The target is a MarR family transcriptional regulator.

Target sequence: MAAKESKKGKARGGGIRVRRAYDPPEPEDGARVLVDRLWPRGLAKEDAQLDEWCKDVAPSAELRKWYGHEEERFAEFAERYRGELAEGAAAAAVERLRELAADGPLTLLTATKEVPRSNAAVLGEVLRGEG

Starting nanobody, numbered sequentially along its chain: DVQLVESGGGLVQPGGSLRLSCAASGRTSSINTMGWFRQAPGKEREFIGAISWPGGRTYYALSEKGRFTISRDNSKNTLYLQMNSLRPEDTAVYYCAAGHFKYSTSAETYDYWGQGTLVTVSS

Co-folded model of the target and the binder:
């Protein structure tokens, strides 16, 4: 009861999770969407149990190669990636993913090992309206 | 192990209609979507629309303006493309494709392809 006092103001990306594509599927995942440009090595498409491979929201090849998952580059990566997500096919895909998240749980999947510094983590923040 | 065979292509006058069919056979139990693409000479393969199952729906490329309708006969694993008000710029090879994802608009996300059927719209 009292613990829900912020419910009115709570930004509910409520069912938006970020997980590795290699993690076993879970019922709580809801809609499962891969958001990387490249298919995860060693994962068969028929085994992935994906609802969608949404390449439109993946970072450009140029940005991905520049980032190279260097920790000191993540802040700039996130800023540039948000810029890519604001335009064109990526922006349209962002709005569609928000609609999916409004209908039920949405899990963003990535092959990236360091999930907190992944494109999927940044996209999750965008979908939740966090910046 | 999934085969797709298109049929129904041919020559049609501007303003005419044509219905394409795509029969799927083989190990179709793992397929969750079927769709149509086309490729005009010198151009990239273009998504037209698709239908998915279970629980999915029919959806179309944003550029399509309601002249084309996709349907599927579940009992026969057959996908259809009804094309109306055809124009010369619709001349292309039309491809049927199938894949594993419920929402799929990029050619790279489809795993199985037919040989294509030519549609020519000309006087």
């Amino acid at each position: 009861m009292a613990a829900k006092e912020s419910k009115k103001g709570k930004a509910r990306g409520g069912g938006i999770r970020v997980r590795r594509a290699y993690d076993p599927p879970e019922p709580e995942d809801g809609a499962r969407v891969l958001v990387d440009r490249l298919w995860p090595r060693g994962l068969a498409k028929e085994d992935a149990q994906l609802d969608e491979w949404c390449k439109d929201v993946a970072p450009s090849a140029e940005l991905r190669k520049w980032y190279g998952h260097e920790e000191e580059r993540f802040a700039e990566f996130a800023e540039r990636y948000r810029g890519e997500l604001a335009e064109g096919a990526a922006a349209a895909a962002v709005e569609r993913l928000r609609e999916l998240a409004a209908d039920g749980p949405l899990t963003l999947l990535t092959a990236t090992k360091e999930v907190p510094r992944s494109n999927a983590a940044v996209l999750g923040e965008v979908l939740r309206g966090e910046g | 192990d999934v085969q797709l065979v298109e049929s129904g292509g041919g020559l049609v006058q501007p303003g005419g209609s044509l219905r394409l069919s795509c029969a799927a056979s083989g190990r179709t139990s793992s397929i969750n979507t079927m769709g149509w693409f086309r490729q005009a000479p010198g151009k990239e393969r273009e998504f037209i629309g698709a239908i998915s199952w279970p629980g999915g729906r029919t959806y179309y490329a944003l550029s399509e303006k309601g002249r084309f309708t996709i349907s599927r006969d579940n009992s026969k694993n057959t996908l259809y493309l009804q094309m109306n008000s055809l124009r010369p710029e619709d001349t292309a090879v039309y491809y049927c494709a199938a894949g594993h994802f419920k929402y799929s608009t990029s050619a790279e996300t489809y795993d199985y392809w037919g040989q294509g059927t030519l549609v020519t719209v000309s006087s």

All structures and effects on binding described here come from computation, not from experiment.

## Step 1: Y103K

Swapping Tyr103 in the binder's CDR3 loop for lysine is expected to reduce affinity. The tyrosine lies against the target's Glu52 and Arg96, and its backbone hydrogen-bonds to that of target Asp51. With lysine, no reliable binding pose emerges. A flexible, positive chain is probably a poor substitute for a flat ring beside an arginine.

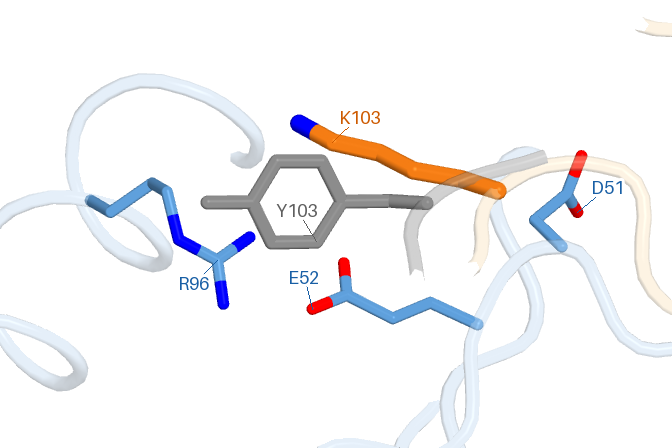
Y103K near target Asp51, Glu52 and Arg96, with the old side chain in gray, the new one in orange and target residues in blue. The close-ups each come from a single predicted structure, whose polar contacts are dashed; the description keeps to bonds found in a majority of the models.

## Step 2: Y103E

Glutamate at the same position is expected to reduce affinity sharply. The binder again lacks a dependable pose, even though the acid could in principle pair with target Arg96. Since neither charge replaces tyrosine, the ring's broad surface seems to matter more than a possible salt bridge.

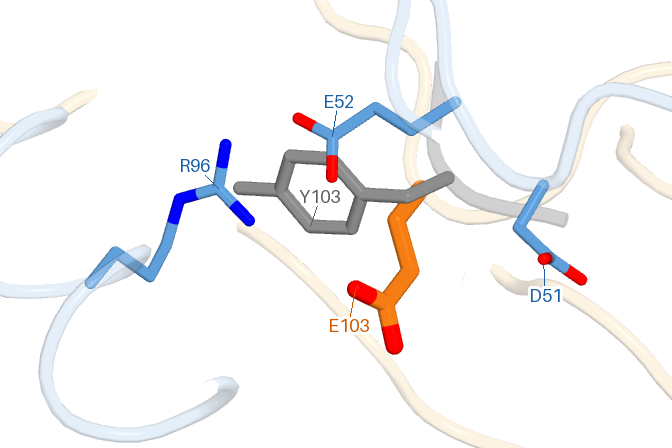
Y103E with target Asp51, Glu52 and Arg96.

## Step 3: H100K and S106T

Together, these CDR3 swaps are expected to reduce affinity. Binder His100 only grazes the target's Lys45, Glu46 and Leu50, while binder Ser106 has no consistent partner. The variant cannot be placed with confidence. The new lysine might repel target Lys45, but the effects of the swaps cannot be separated.

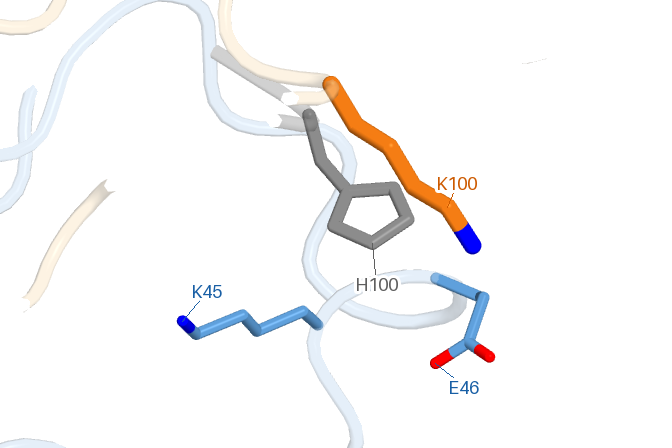
H100K with target Lys45 and Glu46.

## Step 4: Y103I

A large reduction in affinity is expected when isoleucine replaces binder Tyr103. The ring that rests on target Glu52 and Arg96 is gone, and the pose becomes uncertain. Hydrophobicity alone appears insufficient: a short, branched side chain offers no flat face for these long polar residues to lie along.

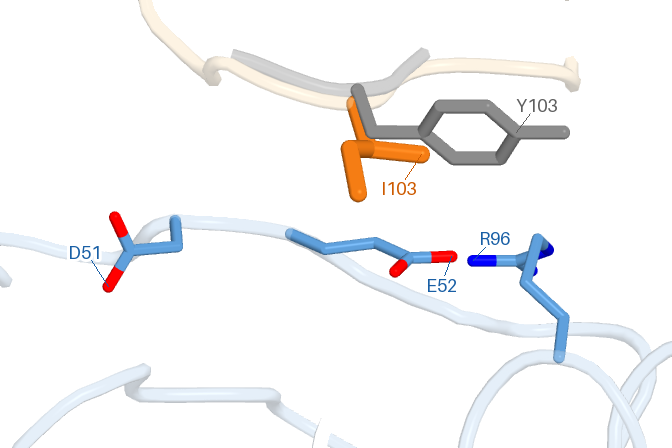
Y103I with target Asp51, Glu52 and Arg96.

## Step 5: D111E

Lengthening Asp111 in CDR3 to glutamate is expected to reduce affinity. The aspartate forms a salt bridge with Lys45, on a target helix, whereas the variant has no well-defined pose. The charge is unchanged, which suggests that the acid's reach matters too.

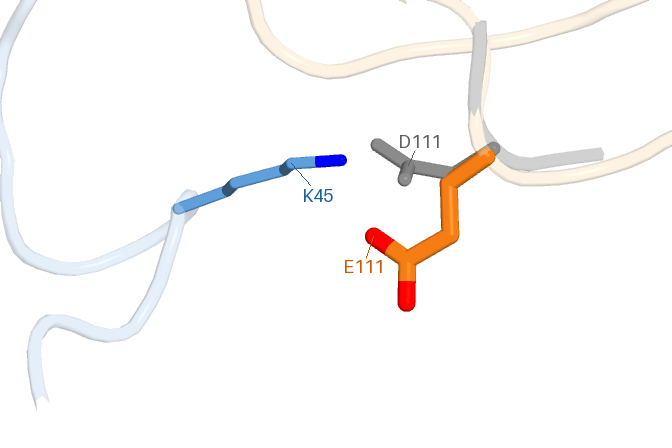
D111E with target Lys45.

## Step 6: F101W

Tryptophan in place of CDR3's Phe101 is expected to reduce affinity greatly. The phenylalanine nestles among the target's Trp39, Lys45, Leu50 and Trp53, a largely hydrophobic setting that suits a nonpolar ring. The variant yields no trustworthy pose, perhaps because the larger indole does not fit.

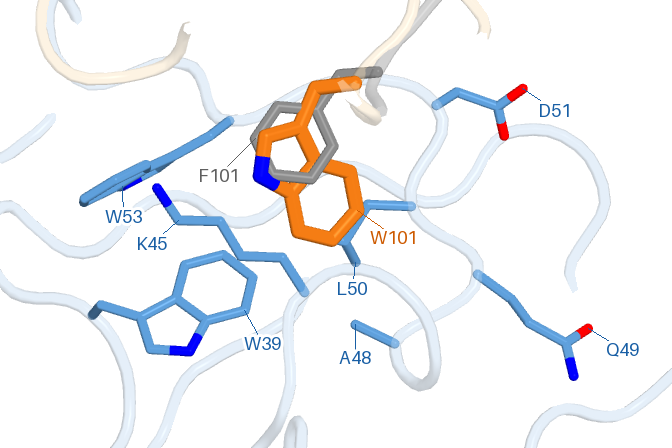
F101W, laid onto the earlier design's pose, with target Trp39, Lys45, Ala48, Gln49, Leu50, Asp51 and Trp53.

## Step 7: F101W and Y103W

With tryptophan at both binder positions, affinity is again expected to be much reduced. The original rings cover the target's hydrophobic patch and its Glu52 and Arg96, but their replacements cannot be located reliably. F101W is already very costly alone, so this step says little about Y103W.

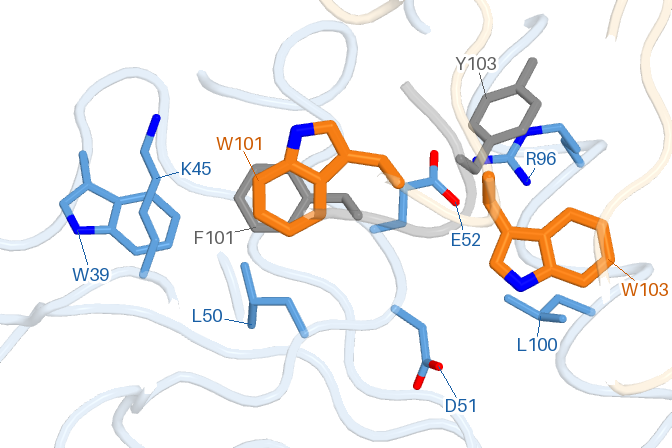
F101W and Y103W with target Trp39, Lys45, Leu50, Asp51, Glu52, Arg96 and Leu100.

## Step 8: F101N

Changing binder Phe101 to asparagine is expected to reduce affinity severely. No convincing pose remains. A small polar amide presumably cannot fill the space between target Trp39, Leu50 and Trp53, and burying it there would cost it hydrogen bonds to water.

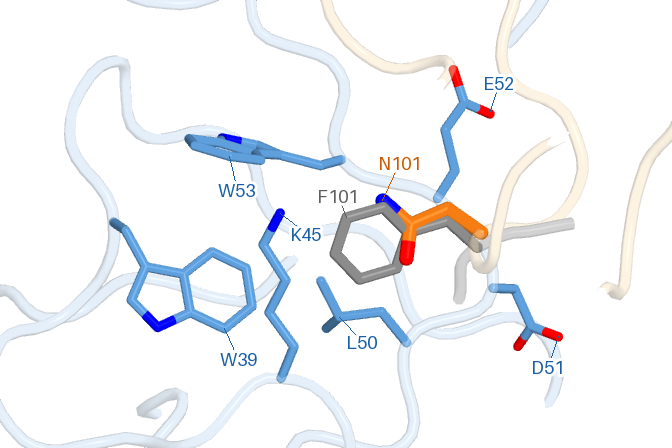
F101N with target Trp39, Lys45, Leu50, Asp51, Glu52 and Trp53.

## Step 9: F101M and T109N

This pair of CDR3 swaps is expected to reduce affinity by a wide margin. Binder Phe101 and Thr109 both lean on target Trp53, and without them the binding arrangement is unresolved. Methionine lacks the rigid ring and asparagine lacks threonine's methyl group, so either could be responsible. The starting nanobody remains the best design so far.

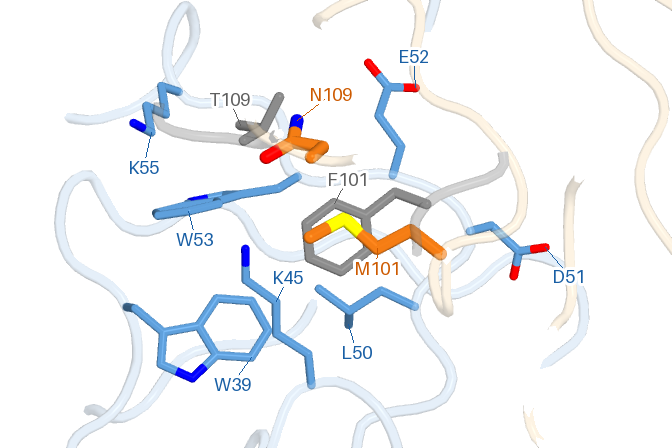
F101M and T109N with target Trp39, Lys45, Leu50, Asp51, Glu52, Trp53 and Lys55.

## Step 10: H100S

Changing binder His100 to serine is expected to enhance affinity. Where histidine merely brushes target Lys45, Glu46 and Leu50, serine makes a hydrogen bond to Lys45, and the binder's pose shifts. The smaller residue may let the loop settle more comfortably against the target. H100S is carried forward in the best design so far.

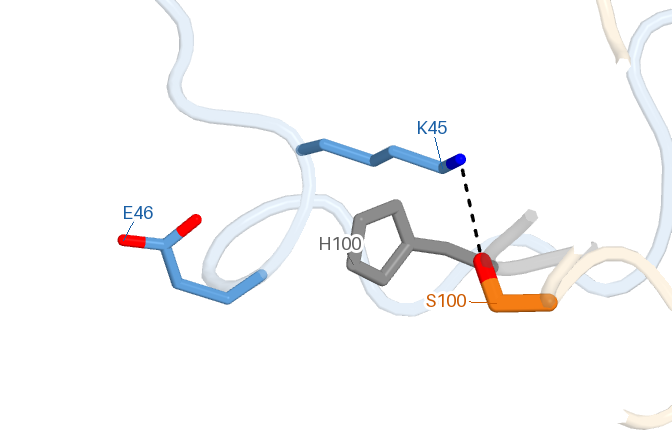
H100S with target Lys45 and Glu46.

## Step 11: D111W

Affinity is expected to be heavily reduced when binder Asp111 becomes tryptophan. A bulky neutral ring cannot keep the salt bridge to target Lys45, and the variant has no clear pose. Taken with D111E, this points to a need for both negative charge and a short side chain. Asp111 stays.

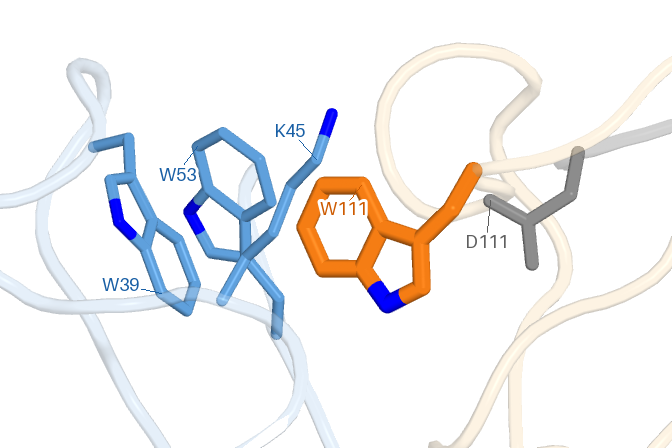
D111W with target Trp39, Lys45 and Trp53.

## Step 12: S106W

Tryptophan in place of binder Ser106 is expected to enhance affinity greatly. In the best design so far, the serine only just reaches target Lys55. Tryptophan lies against Lys55 and Asp56, in a helical stretch of the target, and hydrogen-bonds to Asp56. An indole offers a broad face for lysine's hydrocarbon chain as well as a hydrogen-bond donor, which may explain the gain. S106W is kept alongside H100S.

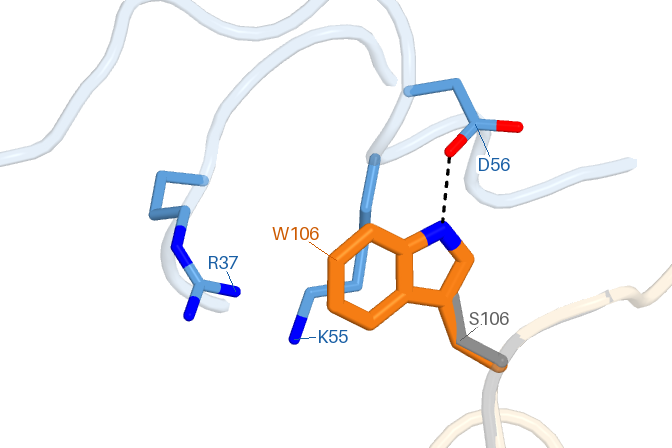
S106W with target Arg37, Lys55 and Asp56.

## Step 13: W106T

Swapping the new Trp106 for threonine is expected to reduce affinity steeply. Threonine has only a glancing contact with target Lys55 and loses the packing and hydrogen bond with Asp56. Elsewhere, the binder's framework residue Leu62 parts from target Ala89, and binder Glu108 from target Trp53. The large ring thus seems to steady the wider interface, and it is retained.

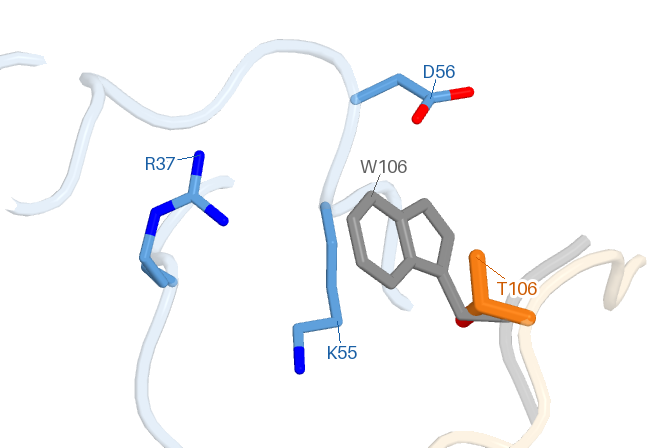
W106T with target Arg37, Lys55 and Asp56.

## Step 14: Y103W

Made alone on the best design so far, Y103W is expected to leave affinity about the same. Tryptophan rests on target Glu52 and Arg96 just as tyrosine does, consistent with a site that accepts either aromatic ring. Binder Leu62 gains contact with target Gly88, and binder Thr105 gains a hydrogen bond to target Asp56, yet these bring no clear benefit. The swap is not adopted at this step.

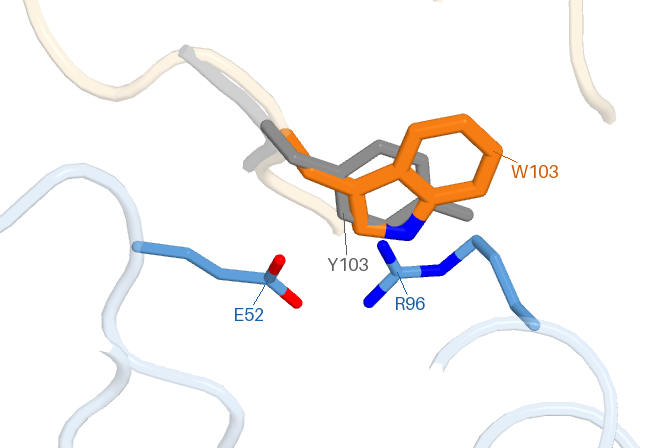
Y103W with target Glu52 and Arg96.

## Step 15: Y103W and E108D

Pairing Y103W with E108D, also in CDR3, is expected to enhance affinity. Binder Trp103 again lies on target Glu52 and Arg96, and the added contacts of binder Leu62 and Thr105 return. Binder Asp108 keeps glutamate's salt bridge to target Lys55 but gives up its packing against Trp53 and Lys55.

Since Y103W alone changes little, E108D appears to make the difference, at least when Trp103 is present. The contacts do not show why, although a shorter acid might lose less freedom on forming the bridge. Both swaps are kept.

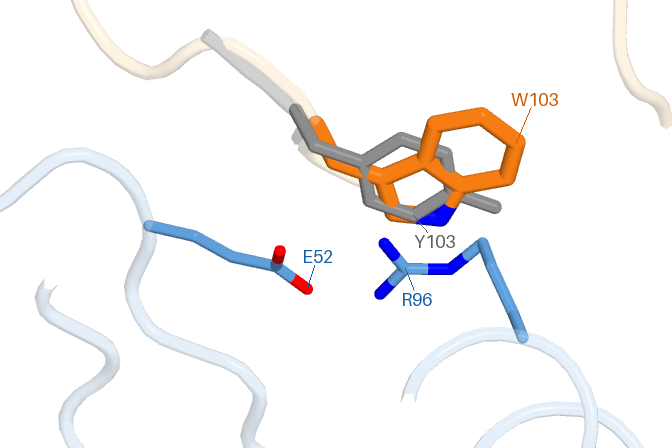
Y103W, from the paired swap, with target Glu52 and Arg96.

## What this target wants from a binder

The best design overall carries H100S, Y103W, S106W and E108D. It is expected to have much higher affinity than the starting nanobody, and its interface is predicted with confidence.

Final sequence: DVQLVESGGGLVQPGGSLRLSCAASGRTSSINTMGWFRQAPGKEREFIGAISWPGGRTYYALSEKGRFTISRDNSKNTLYLQMNSLRPEDTAVYYCAAGSFKWSTWADTYDYWGQGTLVTVSS

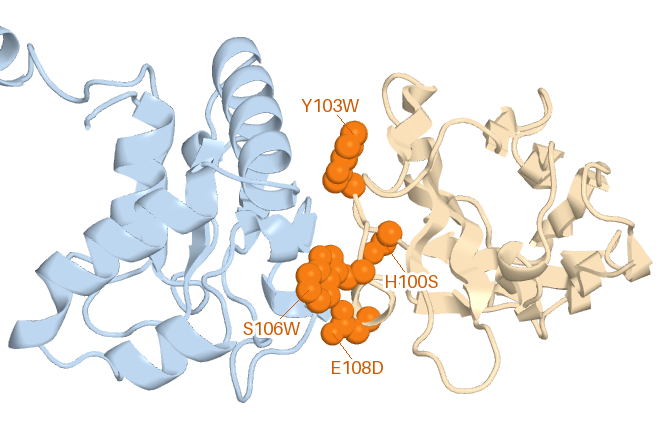
The whole final complex, with the target in pale blue, the binder in pale orange and the side chains that differ from the start as orange spheres.

The predictions favor an interface carried by aromatic residues in CDR3. At binder position 101 they favor phenylalanine, seated among target Trp39, Lys45, Leu50 and Trp53. Position 103 takes tyrosine or tryptophan against target Glu52 and Arg96. Position 106 does best with tryptophan, which in the final complex lies against target Arg37 and Lys55 and hydrogen-bonds to Asp56.

Around these rings, the predictions favor short polar partners for the target's lysines: binder Ser100 and Asp111 for Lys45, and binder Asp108, in the company of Trp103, for Lys55. In the model, binder Lys102 also pairs with target Asp51 through both backbone and charge, and binder Thr105, Thr109 and Leu62 meet the target at Asp56, Trp53 and the Gly88–Ala89 stretch respectively, though none of these is varied alone.

The predictions disfavor charged or branched aliphatic replacements at binder position 103, a larger ring or a small polar residue at 101, a small side chain at 106, and a longer acid or bulky neutral residue at 111.